The target is a bacterial Fe-S cluster protector protein.

Target sequence: MAEVTCARCEKVGPALDHLPMAGARGTLVRSRICVPCWELWVEESKLLINHHGIEVADPQQRKRLYPIMAEFLKLPEL

Starting nanobody, numbered sequentially along the chain: QVQLAESGGGLVQPGGSLRLSCSASGGFSNVFYAGWYRQAPGKQRELVASIGFNISGKTNYADSVKGRFTISRDNVEKRVYLEMNNLKPEDTAVYYCNALINWVEYWGQGTQVTVSS

Here is the predicted structure of the unmutated complex.
């Protein structure tokens, strides 16, 4: 199992075993974020989606989450 | 890894009805949306219907199917359905289930729907 020094929690932990998203954003997350912190983002994203009424199936609305994800995971914006 | 499986396709006469079903191995935990796309020979894949898994659960439909098709979800049986009524020859296509699960997009293998007399 591959490991990563997580950008969010700063601990060594298990890396994601697949790309969590398409493209460069997925590559960045897989290389920098541990599984537990990714799971925290999944839960946080559900709360944000419900609170702001985001229609995730719409790519324009989905992209509203990307800056928030970057801040939450302590990653640079793309 | 999640696998999506479609069922319910087949041959039907014009004016007929079909119900497509989509299941996910491991269930629909942490689904952000699911939907149905279709692709006829020589055409690009097009959205037919989608349903959000947020509180609003908003549905969207292609104009060509509005009033005839209904997308729904069943949280108990963990399935997504497409009810297709008043089918027309132009609805003939391979129908694909699609879902965004844990931020990963999955596609089924497709099920053939043929509307012909």
């Amino acid at each position: 199992m591959a490991e990563v020094t997580c950008a969010r929690c700063e601990k060594v932990g298990p890396a994601l075993d697949h790309l969590p998203m398409a493209g460069a954003r997925g590559t960045l997350v897989r290389s920098r974020i541990c599984v537990p912190c990714w799971e925290l983002w999944v839960e946080e994203s559900k709360l944000l989606i419900n609170h702001h009424g985001i229609e995730v199936a719409d790519p324009q609305q989905r992209k509203r989450l990307y800056p928030i994800m970057a801040e939450f995971l302590k990653l640079p914006e793309l | 890894q999640v696998q999506l499986a479609e069922s319910g396709g087949g041959l039907v006469q014009p004016g007929g009805s079909l119900r497509l079903s989509c299941s996910a191995s491991g269930g629909f935990s942490n689904v952000f949306y699911a939907g149905w796309y279709r692709q006829a020979p020589g055409k690009q894949r097009e959205l037919v219907a989608s349903i959000g898994f947020n509180i609003s659960g908003k549905t969207n439909y292609a104009d060509s199917v509005k009033g005839r098709f209904t997308i729904s979800r069943d949280n108990v049986e963990k399935r997504v359905y497409l009810e297709m009524n008043n089918l027309k020859p132009e609805d003939t296509a391979v129908y694909y289930c699609n879902a965004l699960i844990n931020w990963v997009e999955y596609w089924g293998q497709g099920t053939q729907v043929t509307v012909s007399s």

All structures and effects on binding described here come from computation, not experiment.

Problem. Where does the nanobody mutant N102V/W103L stand in predicted binding relative to the incumbent, the best design so far, here the starting one?

Solution. Behind it. In CDR3, Asn102 only grazes the target, but Trp103 lies against the target's Met21, Trp38, Trp41, Val56, Arg62 and Leu65 and hydrogen-bonds to Ser45. Leucine is smaller and cannot make that bond. The mutant has no reliable pose, however, and the two mutations cannot be judged separately.

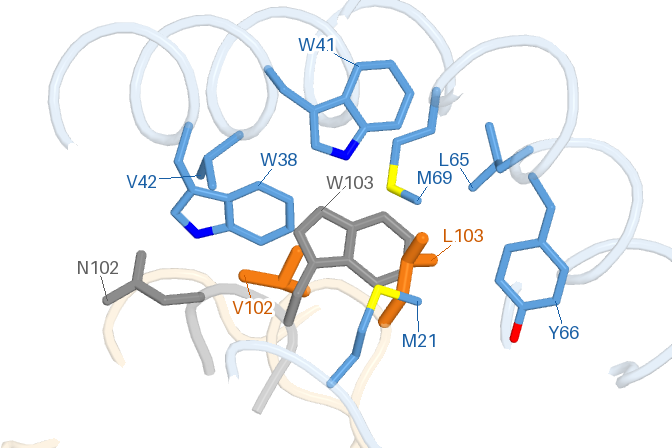
W103L and N102V near target Met21, Trp38, Trp41, Val42, Leu65, Tyr66 and Met69, with old side chains gray, new ones orange and target residues blue. Dashes in these pictures mark polar contacts in a single prediction; the text goes by what most predictions agree on, which may be fewer bonds.

Problem. Would G52A be a gain or a loss for binding?

Solution. A predicted loss. Gly52, in CDR2, has no lasting contact with the target, and the mutant cannot be placed with confidence, so contacts offer no explanation. Perhaps the loop needs glycine's backbone freedom or has no room for a methyl group.

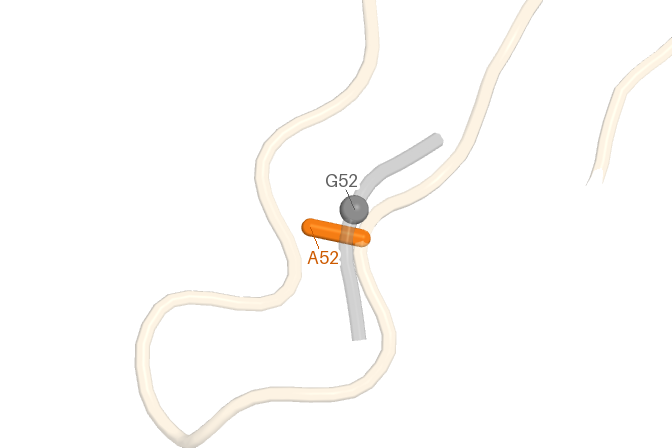
G52A, with no target residue close enough to draw.

Problem. Say whether N102A raises predicted binding.

Solution. It does, by a wide margin. Where Asn102 brushed the target's Pro20, Trp38 and Val42, alanine rests against Val42, and neighboring Trp103 now reaches target Tyr66. A small nonpolar group probably suits this greasy spot better than an amide, which is costly to strip of water. Some packing by the binder's Phe32, Tyr33 and Ile55 is lost, but the mutant becomes the incumbent.

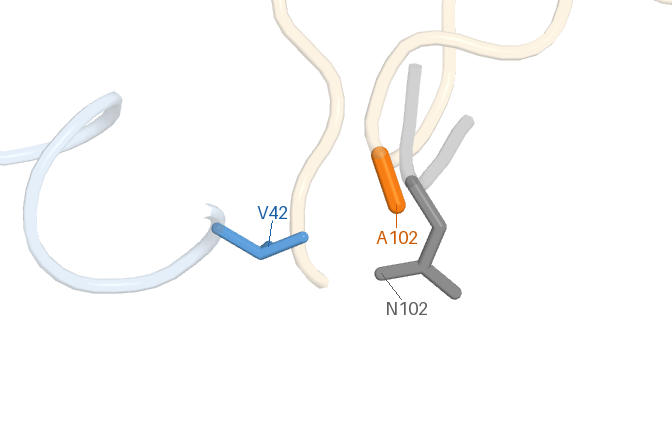
N102A beside target Val42.

Problem. Does N30T/L100K reduce binding?

Solution. Yes, it sharply reduces predicted binding, and no dependable pose emerges. Asn30 in CDR1 leans on the target's Val42 and Lys46 and hydrogen-bonds to the lysine, which a shorter threonine might not reach. Leu100 in CDR3 skims target Val56 and Arg62, so lysine could put like charges together. Either mutation may be responsible.

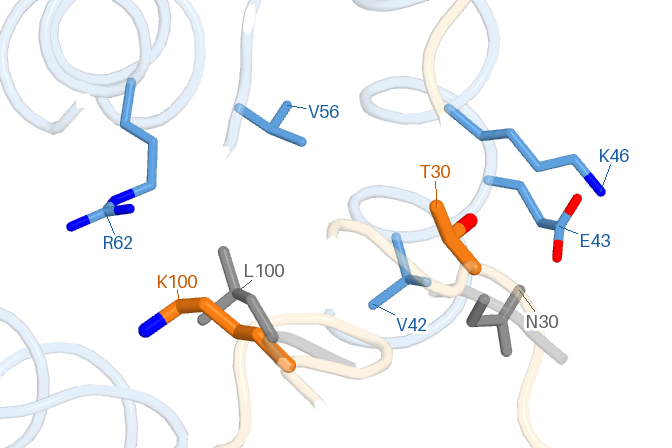
N30T and L100K with target Val42, Glu43, Lys46, Val56 and Arg62.

Problem. Could W103D weaken the interaction?

Solution. Yes, it is expected to weaken it greatly. The binder's Trp103 fills a largely hydrophobic site that includes the target's Trp38, Trp41, Leu65 and Tyr66. The model cannot settle on a pose for the mutant, but aspartate would presumably leave much of that site empty while burying a charge.

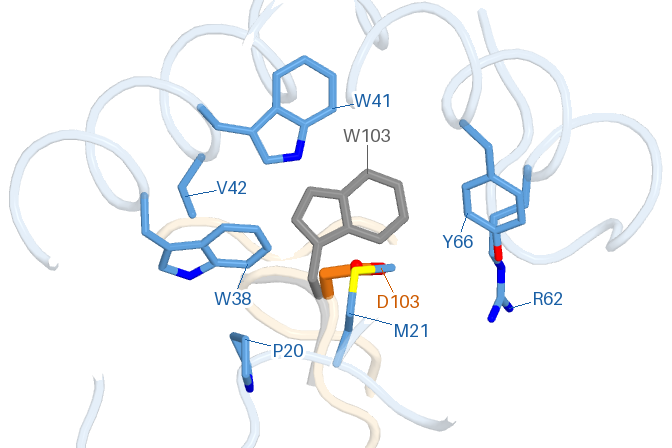
W103D laid onto the earlier design's pose, with target Pro20, Met21, Trp38, Trp41, Val42, Arg62 and Tyr66.

Problem. Suppose F32V is introduced. What happens to binding?

Solution. It is predicted to fall steeply, and the pose becomes uncertain. Phe32 in CDR1 spans Ser45 and Ile49 on a target helix and Val56 on a target loop. Valine is also nonpolar, but probably too short to bridge them.

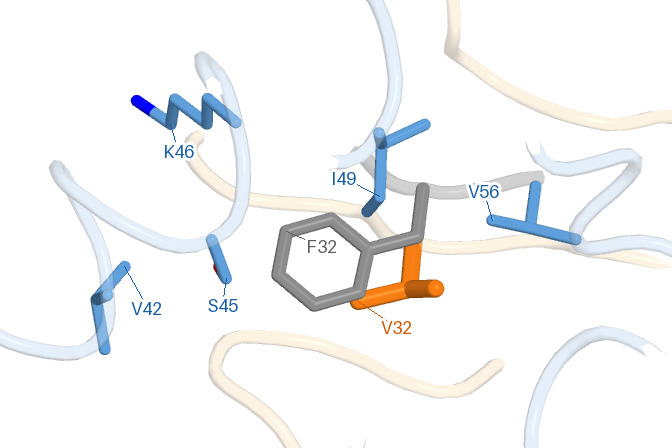
F32V with target Val42, Ser45, Lys46, Ile49 and Val56.

Problem. Where does W103I stand relative to the incumbent?

Solution. Far behind in predicted binding, with no trustworthy pose. Isoleucine keeps the position hydrophobic, yet lacks both the broad indole ring and the NH available to bond with target Ser45. Taken with the aspartate result, this suggests that the site needs tryptophan's size and shape, and perhaps its hydrogen bond.

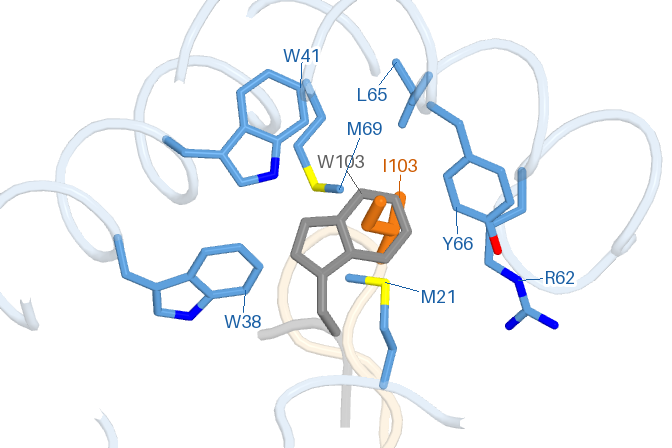
W103I with target Met21, Trp38, Trp41, Arg62, Leu65, Tyr66 and Met69.

Problem. Would S29R/V104A be a gain or a loss?

Solution. A computed gain, and the pair is carried into the new incumbent. Ser29 in CDR1 had no regular partner, whereas the long, positive arginine forms a salt bridge with target Glu43. In CDR3, Ala104 keeps only a light touch on target Pro20, where valine had packed, and Trp103 adds target Met69. The salt bridge is a plausible cause, though neither mutation is tested alone.

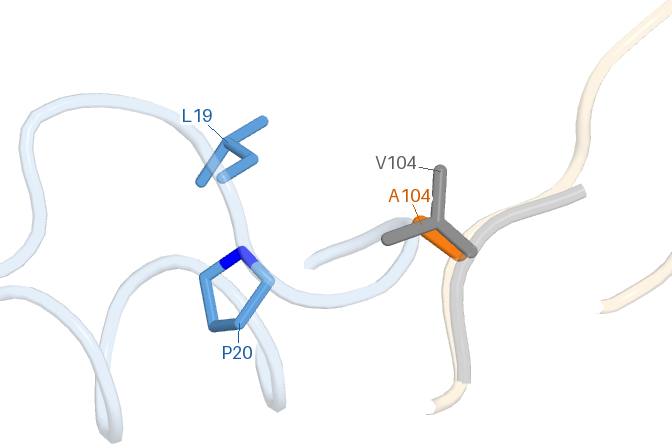
V104A near target Leu19 and Pro20.

Problem. Say whether Y33R/A102L raises binding.

Solution. It doesn't; predicted binding drops heavily and the pose is unresolved. Tyr33 in CDR1 covers the target's Val56 and Ala57 and hydrogen-bonds to Arg62, which could repel an incoming arginine. Leucine may also be too bulky for Ala102's place against target Val42. Their shares of the loss are unknown.

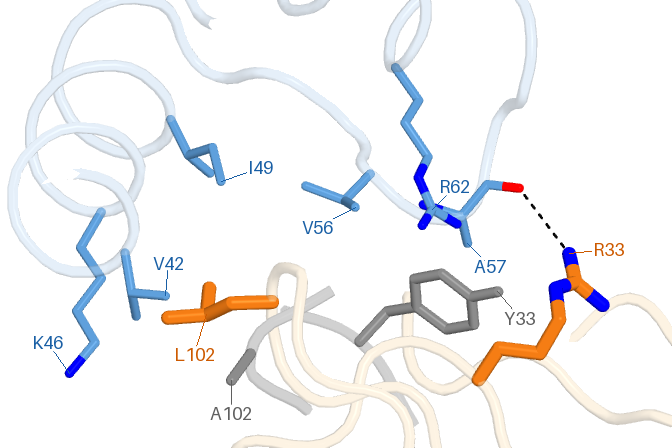
A102L and Y33R with target Val42, Lys46, Ile49, Val56, Ala57 and Arg62.

Problem. Does N54L reduce binding?

Solution. No, predicted binding holds, and the incumbent stays. Asn54 in CDR2 hydrogen-bonds to the target's Glu55 and the backbone of its Ile54. Leucine gives up these bonds and lies against target Lys46 and Ile49, while the binder's Ser56 also lets go of Glu55. The added packing seems to offset the lost polar contacts.

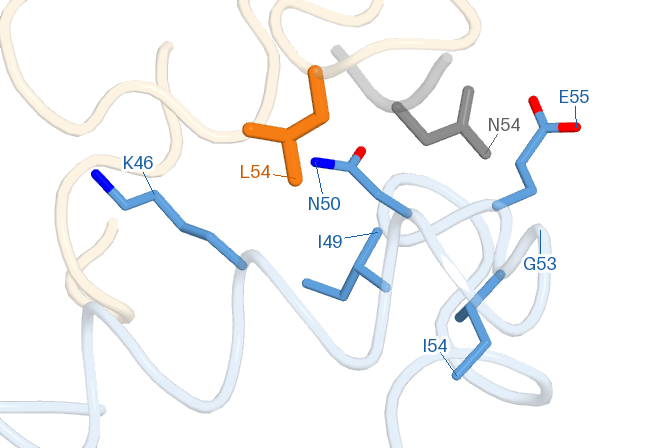
N54L with target Lys46, Ile49, Asn50, Gly53, Ile54 and Glu55.

Problem. Could Y33W/A102E weaken the interaction?

Solution. Yes, the model has it much weaker. Trp33 still covers target Val56 and Ala57, but loses tyrosine's hydrogen bond to Arg62. Glu102 still meets target Val42, but brings a charge to a nonpolar surface. The binder's Phe32 also slips off target Ser45 and Val56, and Trp103 off Met69, so the pair may unseat its neighbors.

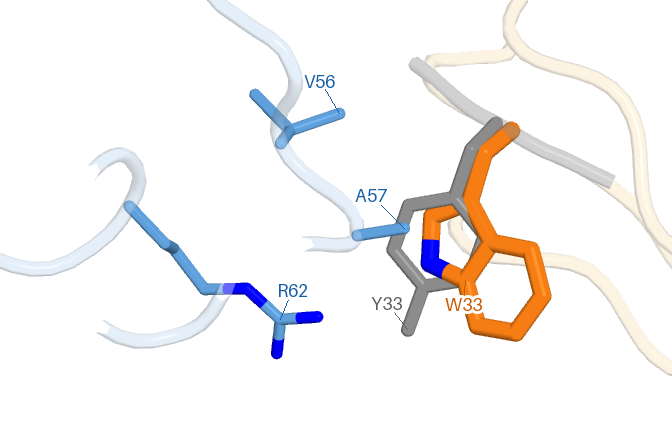
Y33W with target Val56, Ala57 and Arg62.

Problem. Suppose F32S/W103A is introduced. What happens to binding?

Solution. It is expected to weaken severely. Ser32 scarcely reaches target Ile49 and Val56, and Ala103 touches only Trp38 and Val42. The nanobody shifts, its Tyr37 and Ser50 finding hydrogen bonds to target Arg62 and the Ala57 backbone. These apparently cannot make up for the missing aromatic rings.

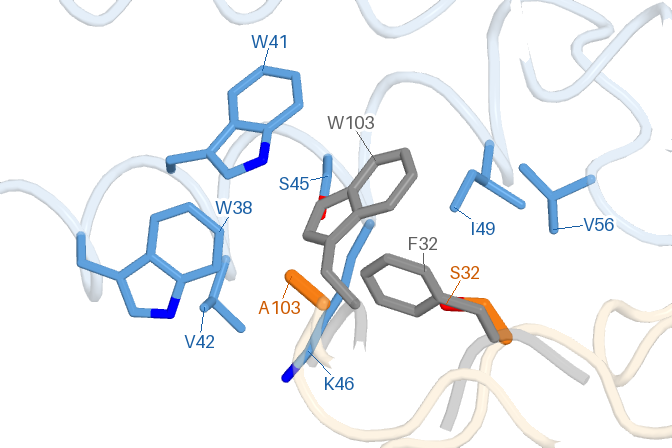
W103A and F32S with target Trp38, Trp41, Val42, Ser45, Lys46, Ile49 and Val56.

Problem. Where does N30E/N54D stand relative to the incumbent?

Solution. Behind it in the prediction. Glu30 forms a salt bridge with target Lys46 but sits close to the like-charged Glu43. Asp54 touches target Ile49 and loses asparagine's bonds to Ile54 and Glu55. Although the binder's Lys58 now pairs with Glu55, its Ser56 loses that partner. Acids placed near the target's own acids may cost more than the salt bridges return.

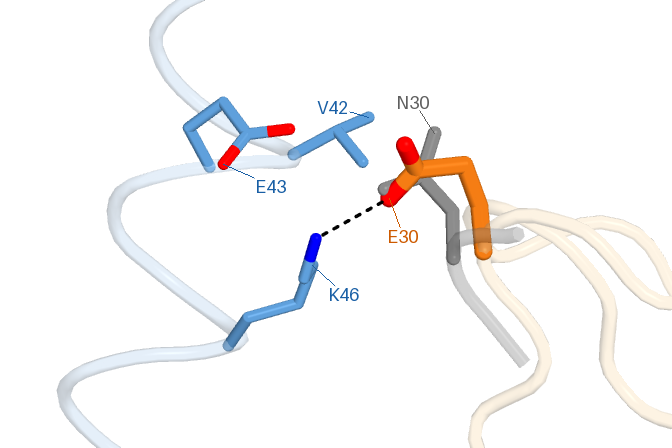
N30E with target Val42, Glu43 and Lys46.

Problem. Would I55V be a gain or a loss?

Solution. Neither, by the prediction, so isoleucine stays. This CDR2 residue hydrogen-bonds to target Asn50 through its backbone. Valine keeps that bond and adds some packing on Asn50, while the binder's Asn30 loses its packing on target Lys46. A backbone contact plausibly tolerates so modest a trim.

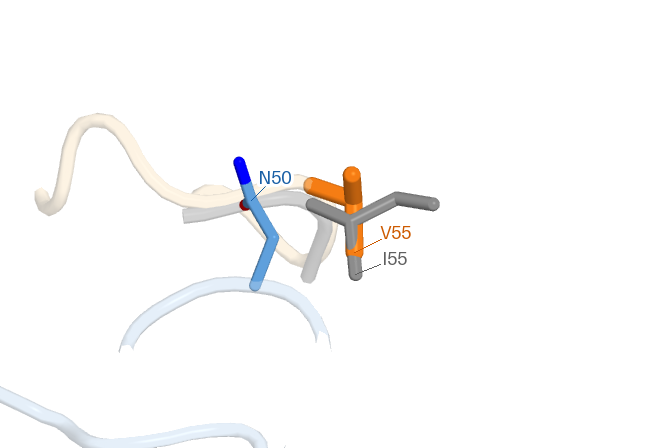
I55V beside target Asn50.

Problem. Say whether R29Y/I55G raises binding.

Solution. It doesn't; it lowers predicted binding. Tyr29 loses the salt bridge to target Glu43 and finds no stable replacement. Gly55 loses the backbone bond to target Asn50, and the binder's Asn54 loses its hydrogen bonds too. Glycine may loosen CDR2, but the missing salt bridge could matter as much.

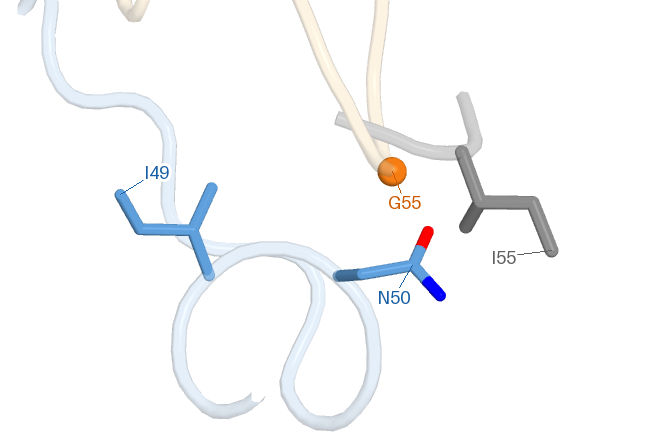
I55G near target Ile49 and Asn50.

Problem. Does V31A reduce binding?

Solution. No, it increases predicted binding and becomes the incumbent. Neither valine nor alanine at this CDR1 position keeps contact with the target. Nearby, the binder's Arg29 comes close to the like-charged target Lys46, and Asn30 stops packing on that lysine. These changes do not explain the gain, which may reflect how the loop is shaped.

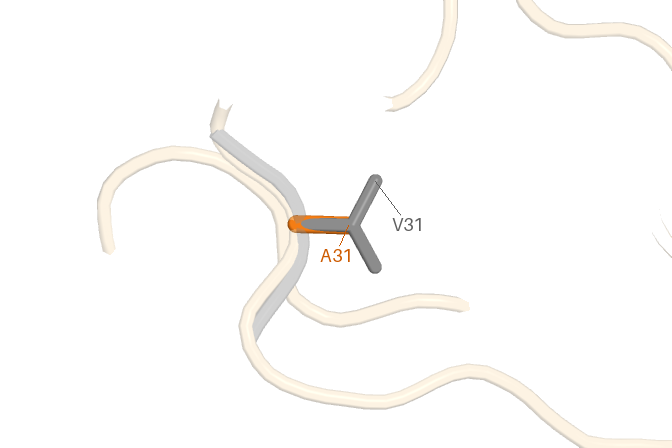
V31A, with no target residue close enough to draw.

The best design overall carries S29R, V31A, N102A and V104A. It is predicted to bind far better than the starting nanobody, with a confidently modelled interface.

Final sequence: QVQLAESGGGLVQPGGSLRLSCSASGGFRNAFYAGWYRQAPGKQRELVASIGFNISGKTNYADSVKGRFTISRDNVEKRVYLEMNNLKPEDTAVYYCNALIAWAEYWGQGTQVTVSS

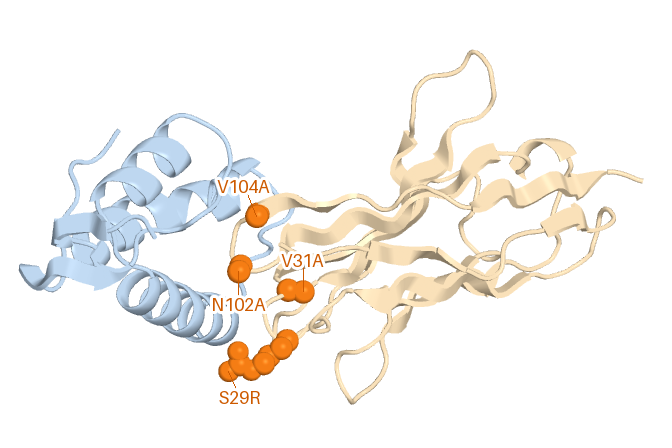
The whole final complex, with the target pale blue, the binder pale orange and side chains that differ from the start as orange spheres.

What, then, does this target want? The predictions favor aromatic anchors: Trp103 in the site around the target's Trp38, Trp41 and Tyr66, bonded to Ser45, and Phe32 across the target's Ile49 and Val56. Every smaller replacement tried at either position fares worse. Beside Trp103, they favor a small nonpolar residue at 102, facing target Val42. Tyr33, bonded to target Arg62, and Asn30, bonded to target Lys46, look worth keeping, though both are only ever mutated in pairs.

At the edges, the predictions favor Arg29 opposite target Glu43, adopted together with Ala104, and small residues away from the contact surface, Ala31 and Gly52. Elsewhere CDR2 allows some choice: asparagine or leucine at 54, and isoleucine or valine at 55, with its backbone bonded to target Asn50. They argue against shrinking the anchors and, more tentatively, against bulk or charge at 102, acids near the target's Glu43 and Glu55, and positive charges near its Arg62.